Edits to a minibinder against a nucleotide binding protein

The target is a nucleotide binding protein, or possibly one domain of it: MTDPETDAPAADDGPVVVLLDVLPNGRPDDDRPQYRKSPVAYGLGTDAFRLYELTLDEEADVSVSHRLALDGPAVGRYREVSFDDLTRNAAAEIEYAVEDIVEGDEKRFVDFYNEAGPITLRLHQLNLLPGIGKQLRNKVLDERKRGPFESFEEVSERVTGLHHPREVLVERIVEEIHEEDLKYRRFVGYEE

The starting binder: NMTIEEAYELKLEYGFDDAPDFLVFLYKNGMISKEQGIEYLEMIKEEEGEDDKFIDYFLEEVQ

The predicted pose of the binder on its target:
């Protein structure tokens, strides 16, 4: 019997990114001759929503929205970058990538509603979400005492007035990615 | 021993609008220490940009 670990893809446990932009001819500001340049891509980390610039293997057949492990075979070198380091196309793709990550991992993000807590005696993590004020916050807190939410649909059904629980999370995550000076970053930099 | 989560829930349950008054109440009922009360008010000051009025009020009331 073959060992399953021997047959598994090597070293794919590193950070996973969703590709935001792919530059097959390398960076435009790279003065080197084309034959010395590797393809470049920008990616959004699925766990901590960090931004990366990476080089791609010349043979990699990947495109925007694909997922890659940063320690996997398709990736040469990578470094963390800021929002301002992104291409215009990469920046424009962030919201779609965040939507894809949240939709693909619903339980993880529904658990924000189940587990969000106070920051101070006056400020609550639920209030970080756009459109969630005192009344909706208190309704979420009251409803989750009756049992945890198991889906975004359940959140909207049980919390009267919270019509788009997934969309407000996405909007907040995008804001945290864009705004380097934001005082609270609940999603960017969060490790599970 | 009271966590901020427990204190937040009590604040809602007791209907306090004002954090310093709530903390004075908790202190006088033996539910928090003076140090814990100051800690919560320092968090508000740091995170929300408040001045020292809340802390000064609390210290005066719990003397």
């Amino acid at each position: 019997m073959t060992d399953p670990e021997t047959d598994a893809p090597a070293a794919d446990d590193g950070p996973v990114v969703v590709l935001l932009d792919v530059l097959p001819n390398g960076r435009p500001d790279d003065d080197r001759p084309q034959y010395r340049k590797s393809p470049v891509a920008y990616g959004l980390g699925t766990d901590a929503f960090r931004l990366y610039e990476l080089t791609l293997d010349e043979e990699a057949d990947v495109s925007v929205s694909h997922r890659l492990a940063l320690d996997g075979p398709a990736v040469g070198r990578y470094r963390e970058v800021s929002f301002d380091d992104l291409t215009r196309n990469a920046a424009a793709e962030i919201e779609y990538a965040v939507e894809d990550i949240v939709e693909g991992d619903e339980k993880r993000f529904v658990d924000f509603y189940n587990e969000a807590g106070p920051i101070t005696l006056r400020l609550h993590q639920l209030n970080l979400l756009p459109g969630i004020g005192k009344q909706l916050r208190n309704k979420v807190l009251d409803e989750r005492k009756r049992g945890p939410f198991e889906s975004f649909e359940e959140v909207s059904e049980r919390v009267t007035g919270l019509h788009h629980p997934r969309e407000v999370l996405v909007e907040r995550i995008v804001e945290e990615i864009h705004e380097e000076d934001l005082k609270y970053r609940r999603f960017v930099g969060y490790e599970e | 021993n009271m966590t901020i989560e427990e204190a937040y829930e009590l604040k809602l349950e007791y209907g306090f609008d004002d954090a310093p008054d709530f903390l004075v109440f908790l202190y006088k009922n033996g539910m928090i220490s003076k140090e814990q009360g100051i800690e919560y008010l320092e968090m508000i000051k740091e995170e929300e940009g408040e001045d020292d009025k809340f802390i000064d009020y609390f210290l005066e009331e719990v003397q």

Every structure and binding effect here is computed rather than measured, so even the plausible ones are only predictions.

The first mutant is I44K/E48D, and its predicted consequence for complex formation is a large loss. In the starting design, our first baseline, Ile44 on binder helix 3 rests against target Thr120 and Arg122, while Glu48 hydrogen-bonds to Thr120 and forms a salt bridge with Arg122. The mutant cannot be placed reliably on the target. Lysine may bring a positive charge too near Arg122, and the shorter aspartate may not reach its partners, but the two effects cannot be separated.

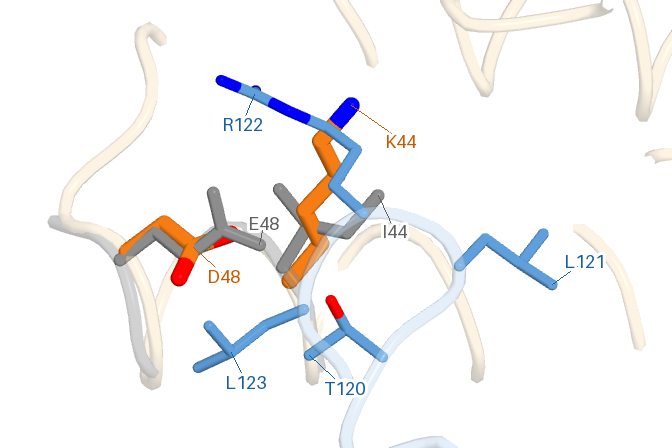
I44K/E48D laid onto the earlier design's pose near target Thr120, Leu121, Arg122 and Leu123, with old side chains gray, new ones orange and target residues blue. The close-ups each come from a single predicted structure, whose polar contacts are dashed; only those that persist from model to model count as bonds in the text.

Carrying I44S, the binder is predicted to be weaker than the baseline. Serine only grazes target Thr120 and Leu121, and the contact with Arg122 is gone. A small polar side chain presumably cannot replace the nonpolar surface that isoleucine offers the arginine's stem. Ile44 stays.

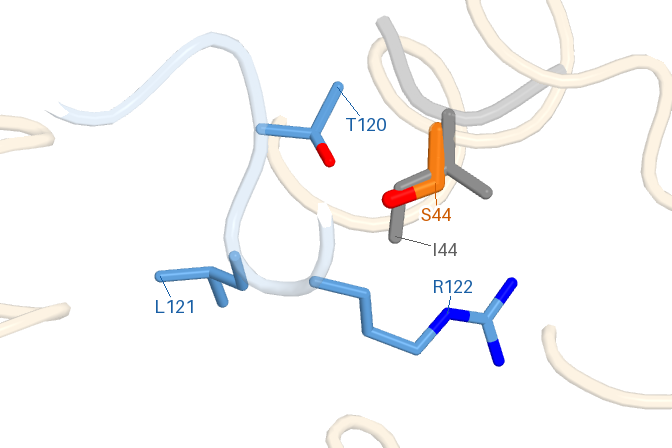
I44S beside target Thr120, Leu121 and Arg122.

The computed binding call for I4L is a gain. On binder helix 1, Ile4 lies against target Pro118 and Thr120. Leucine keeps both and also reaches Leu121. It branches farther from the backbone, which probably lets the same hydrophobic bulk fit this target loop more closely. Leu4 joins the baseline.

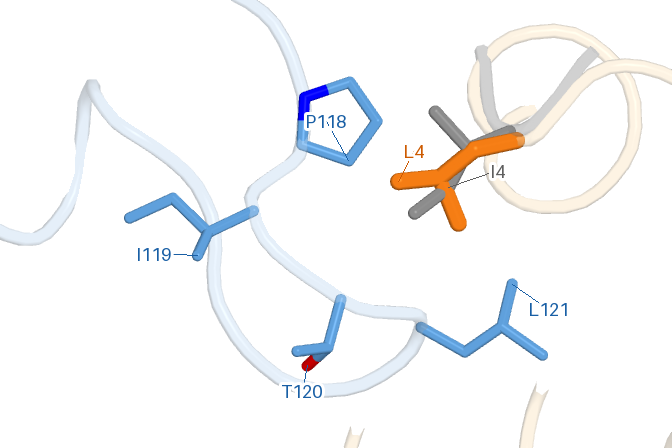
I4L with target Pro118, Ile119, Thr120 and Leu121.

For L4K, the prediction is far worse binding. Lysine still meets target Pro118, and it touches Ile119 and hydrogen-bonds to its backbone, but it gives up Thr120 and Leu121. The new bond apparently does not pay for the lost packing and for bringing a charge into a greasy spot. Leu4 is kept.

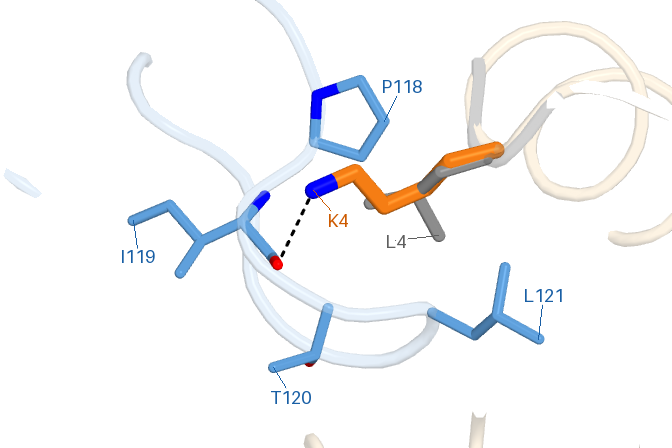
L4K with target Pro118, Ile119, Thr120 and Leu121.

With Y8Q/Y40I, the modelled effect on complex formation is a large loss. Tyr8 on binder helix 1 normally sits against target Pro118, Leu121 and His124 and hydrogen-bonds to Arg137, while Tyr40 on helix 3 contacts Leu121. No dependable binding geometry emerges for the mutant. Removing both rings may strip away much of the cover around Leu121, though either edit could be responsible. The baseline is unchanged.

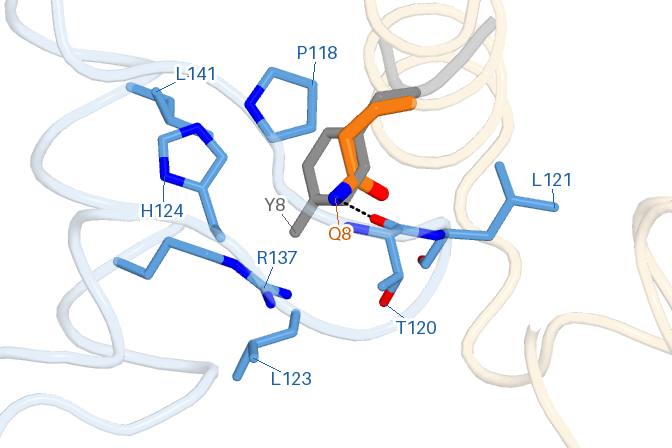
Y8Q among target Pro118, Thr120, Leu121, Leu123, His124, Arg137 and Leu141.

A binder carrying L4A/L12A is expected to be much weaker than the baseline. Leu4 has been covering target Pro118, Thr120 and Leu121, whereas Leu12, farther along helix 1, only brushes Arg137, Asn138 and Leu141. With both cut back to alanine, the binder's placement becomes uncertain. Position 4 is the natural suspect, given its earlier sensitivity, but Leu12 could matter too, perhaps for the binder's own fold. Both leucines stay.

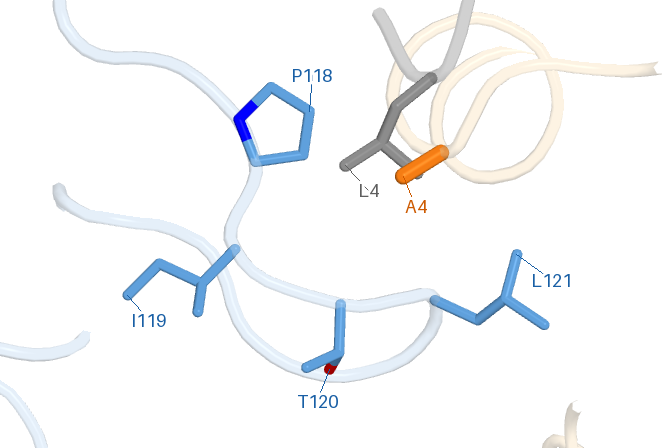
L4A near target Pro118, Ile119, Thr120 and Leu121.

The predicted call for I44L against the target is a loss. Leucine touches target Thr120 and Arg122 just as isoleucine does, and binder Ala19 even picks up a contact with Leu121, so the contacts do not explain the result. Together with the serine mutant, it suggests that isoleucine's particular shape matters here. Ile44 remains.

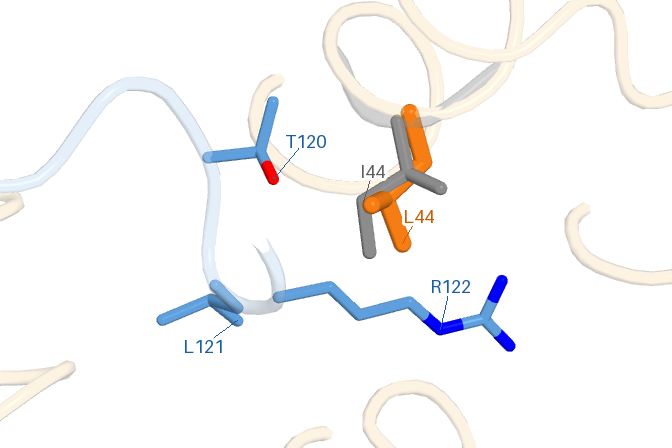
I44L beside target Thr120, Leu121 and Arg122.

Y8W comes out worse in the prediction. Tryptophan keeps target Pro118, Leu121 and His124 and spreads onto Thr120, Arg122 and Leu123, while binder Lys11 gains a hydrogen bond to the Leu121 backbone. The ring touches Arg137 but no longer hydrogen-bonds to it. Wider contact need not mean a better fit, and the larger ring may crowd the site. The baseline keeps Tyr8.

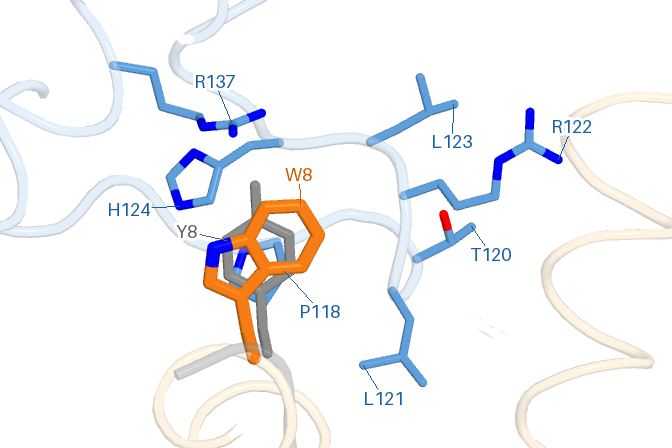
Y8W among target Pro118, Thr120, Leu121, Arg122, Leu123, His124 and Arg137.

The computed consequence of Y8F/E47A for complex formation is a gain. Phenylalanine holds target Pro118, Leu121 and His124 and leans against Arg137 without the hydrogen bond. On binder helix 3, Glu47 has been contacting Thr120 and Tyr184, with backbone hydrogen bonds involving Lys183 and Tyr184; alanine retains only the one to Lys183.

Elsewhere, binder Leu12 settles against target Asn138, while Ala19 leaves Arg122, Ile44 leaves Thr120 and Glu48 loses its hydrogen bond to Thr120. These losses offer no obvious reason for a gain, and this mutant alone cannot assign the credit. Both edits enter the baseline.

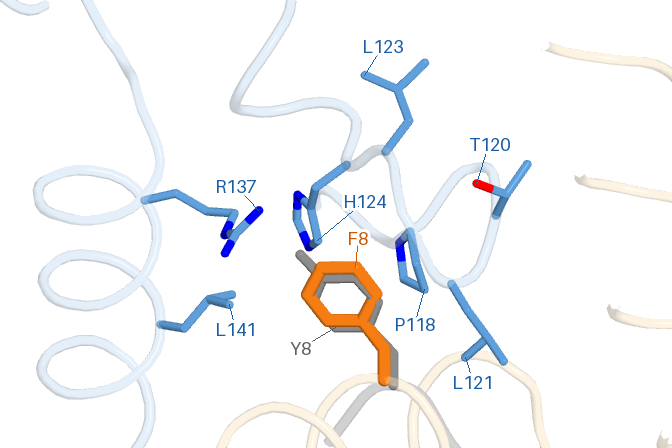
Y8F among target Pro118, Thr120, Leu121, Leu123, His124, Arg137 and Leu141.

Carrying F8Y, the binder is predicted to be about as strong as the baseline. The restored hydroxyl hydrogen-bonds to target Arg137 again, the ring keeps its neighbors, and binder Leu12 loses its contact with Asn138. The ring therefore seems to matter more than the hydroxyl. Because this mutant retains Ala47, it also points to E47A as the likelier source of the previous gain. Phe8 stays.

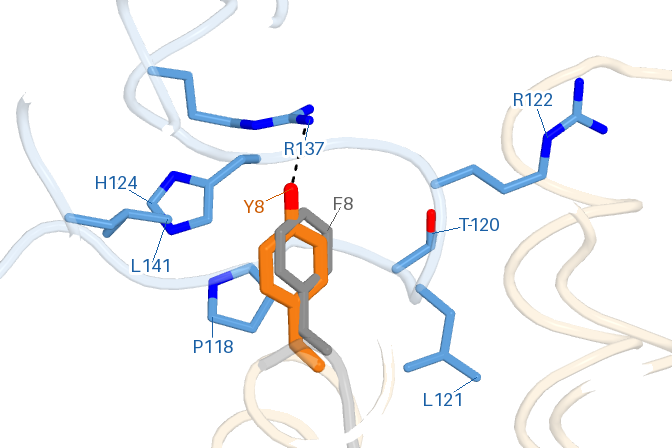
F8Y among target Pro118, Thr120, Leu121, Arg122, His124, Arg137 and Leu141.

The modelled binding call for E9D is essentially no change. Neither glutamate nor aspartate at this helix 1 position holds a steady contact with the target in this comparison. Shortening the side chain while keeping its charge probably disturbs little. Glu9 is retained.

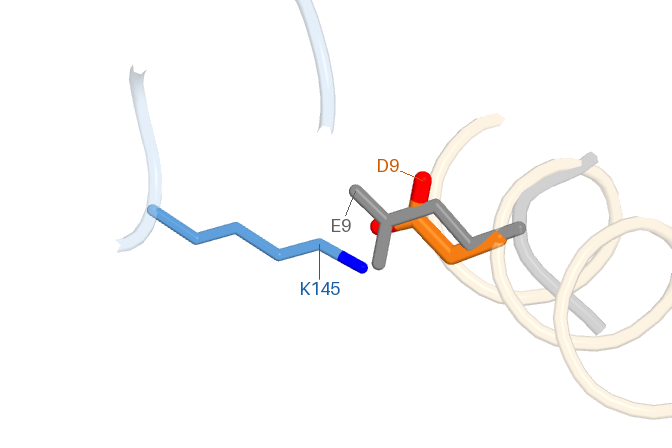
E9D near target Lys145.

For F8S/K11V, the predicted verdict is far worse. The baseline's Phe8 lies against target Pro118, Leu121, His124 and Arg137, while Lys11, a turn along the same helix, only skims Leu121. The mutant finds no well-defined position on the target. Losing the ring is the likelier cause, and would fit the result for Y8Q/Y40I, but valine is also a poorer helix former than lysine and neither edit is tested alone. Neither is carried forward.

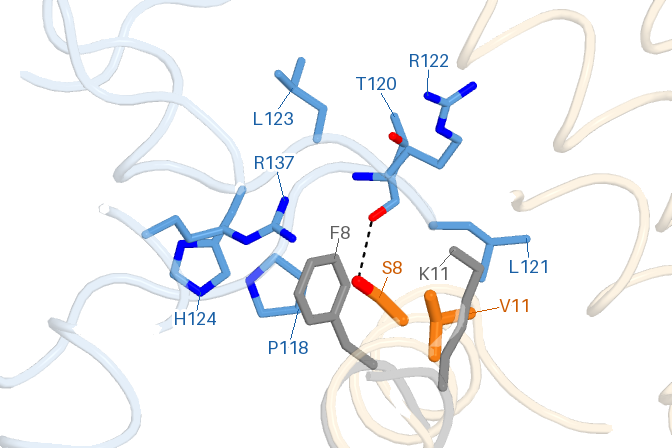
F8S/K11V near target Pro118, Thr120, Leu121, Arg122, Leu123, His124 and Arg137.

Y40F/F54E has a favorable predicted effect on complex formation. Phe40 keeps the contact that tyrosine made with target Leu121, now with a fully nonpolar ring. On binder helix 4, Phe54 has been resting against Arg122; glutamate forms a salt bridge with it instead, and the bridge from binder loop residue Glu50 disappears. A greasier neighbor for the leucine and a better-placed acid for the arginine are both reasonable explanations, and either or both may apply. The pair goes into the baseline.

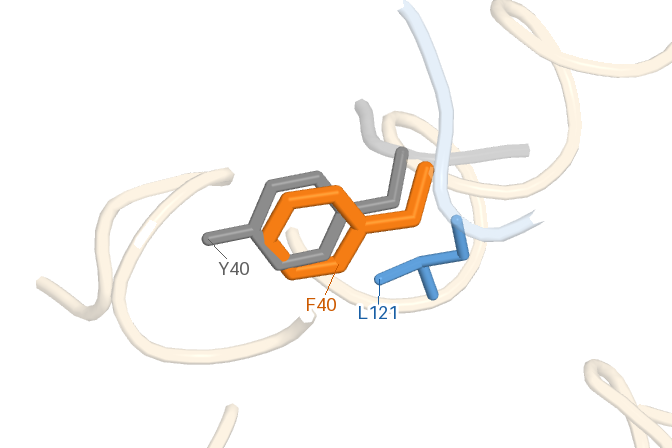
Y40F next to target Leu121.

With L12F/L23M, the binder is expected to be far weaker than the baseline. Leu12 makes only glancing contact with target Arg137, Asn138 and Leu141, and Leu23 on binder helix 2 sits against Leu121. The mutant yields no trustworthy arrangement of the complex. Phenylalanine might be too bulky beside the target helix, or flexible methionine might loosen the cluster around Leu121, but the cause is unresolved. The leucines stay.

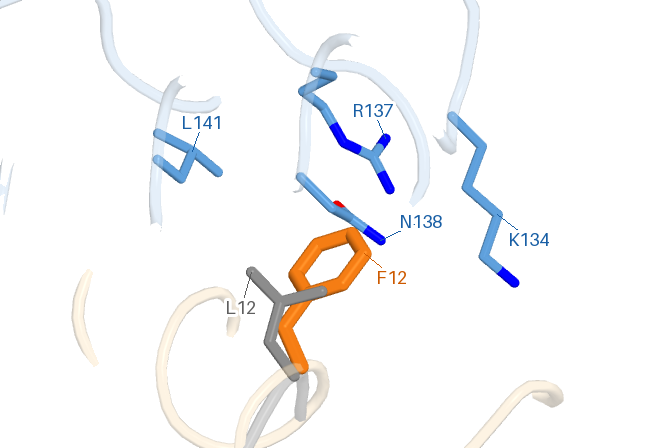
L12F laid onto the earlier design's pose near target Lys134, Arg137, Asn138 and Leu141.

The computed call for E5R/E46D is no real change. On binder helix 1, Arg5 keeps the glutamate's contact with target Pro118 and adds a hydrogen bond to the Glu115 backbone, but it also comes close to the like charge of Arg144, so the effects may cancel. On helix 3, Asp46 preserves the backbone hydrogen bond to Lys183, which plausibly depends little on side-chain length. The baseline stands.

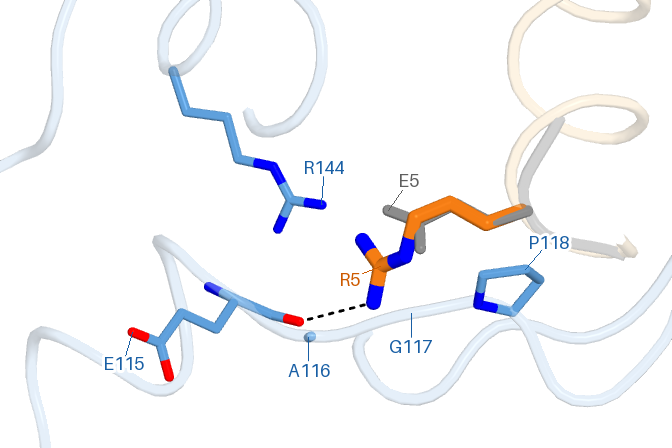
E5R with target Glu115, Ala116, Gly117, Pro118 and Arg144.

The best design overall carries I4L/Y8F/Y40F/E47A/F54E. It is predicted to bind far better than the start, and its modelled interface is confident.

Its sequence: NMTLEEAFELKLEYGFDDAPDFLVFLYKNGMISKEQGIEFLEMIKEAEGEDDKEIDYFLEEVQ

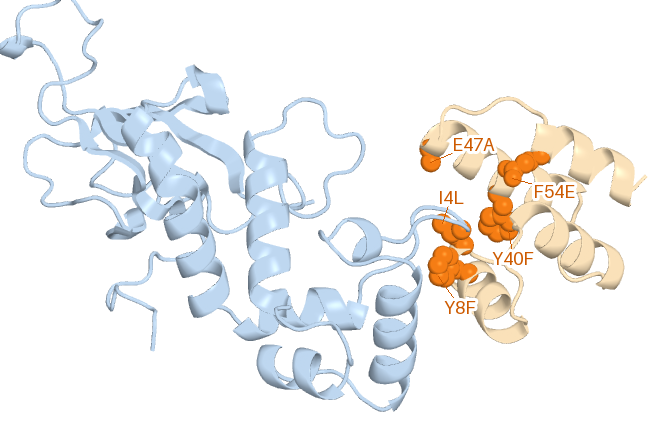
The whole final complex, with the target pale blue, the binder pale orange and the side chains that differ from the start as orange spheres.

What the predictions favor against this target is a close hydrophobic fit around its loop from Pro118 to His124. Binder Leu4, Phe8, Phe22, Leu23 and Phe40 all meet target Leu121. Leucine does best of the residues tried at position 4, and position 8 suits phenylalanine or tyrosine, with the hydrogen bond to Arg137 apparently optional. Target Arg122 is served by isoleucine at binder position 44 and glutamates at 48 and 54, although the separate worth of those acids is untested.

Around this center, the backbone at binder positions 46 and 47 hydrogen-bonds with target Lys183, and alanine is enough at 47. The final model also pairs binder Glu9 with target Lys145 and binder Asp17 with target Lys134, though position 9 tolerates aspartate and Asp17 is never varied.

The predictions argue against lysine at 4, tryptophan at 8, and serine or leucine at 44. On the less direct evidence of paired edits, they also discourage shrinking Leu4, replacing the ring at 8 with a small or polar side chain, putting a positive charge beside target Arg122, and disturbing Leu12 and Leu23. An added hydrogen bond or a wider footprint does not by itself improve predicted binding here.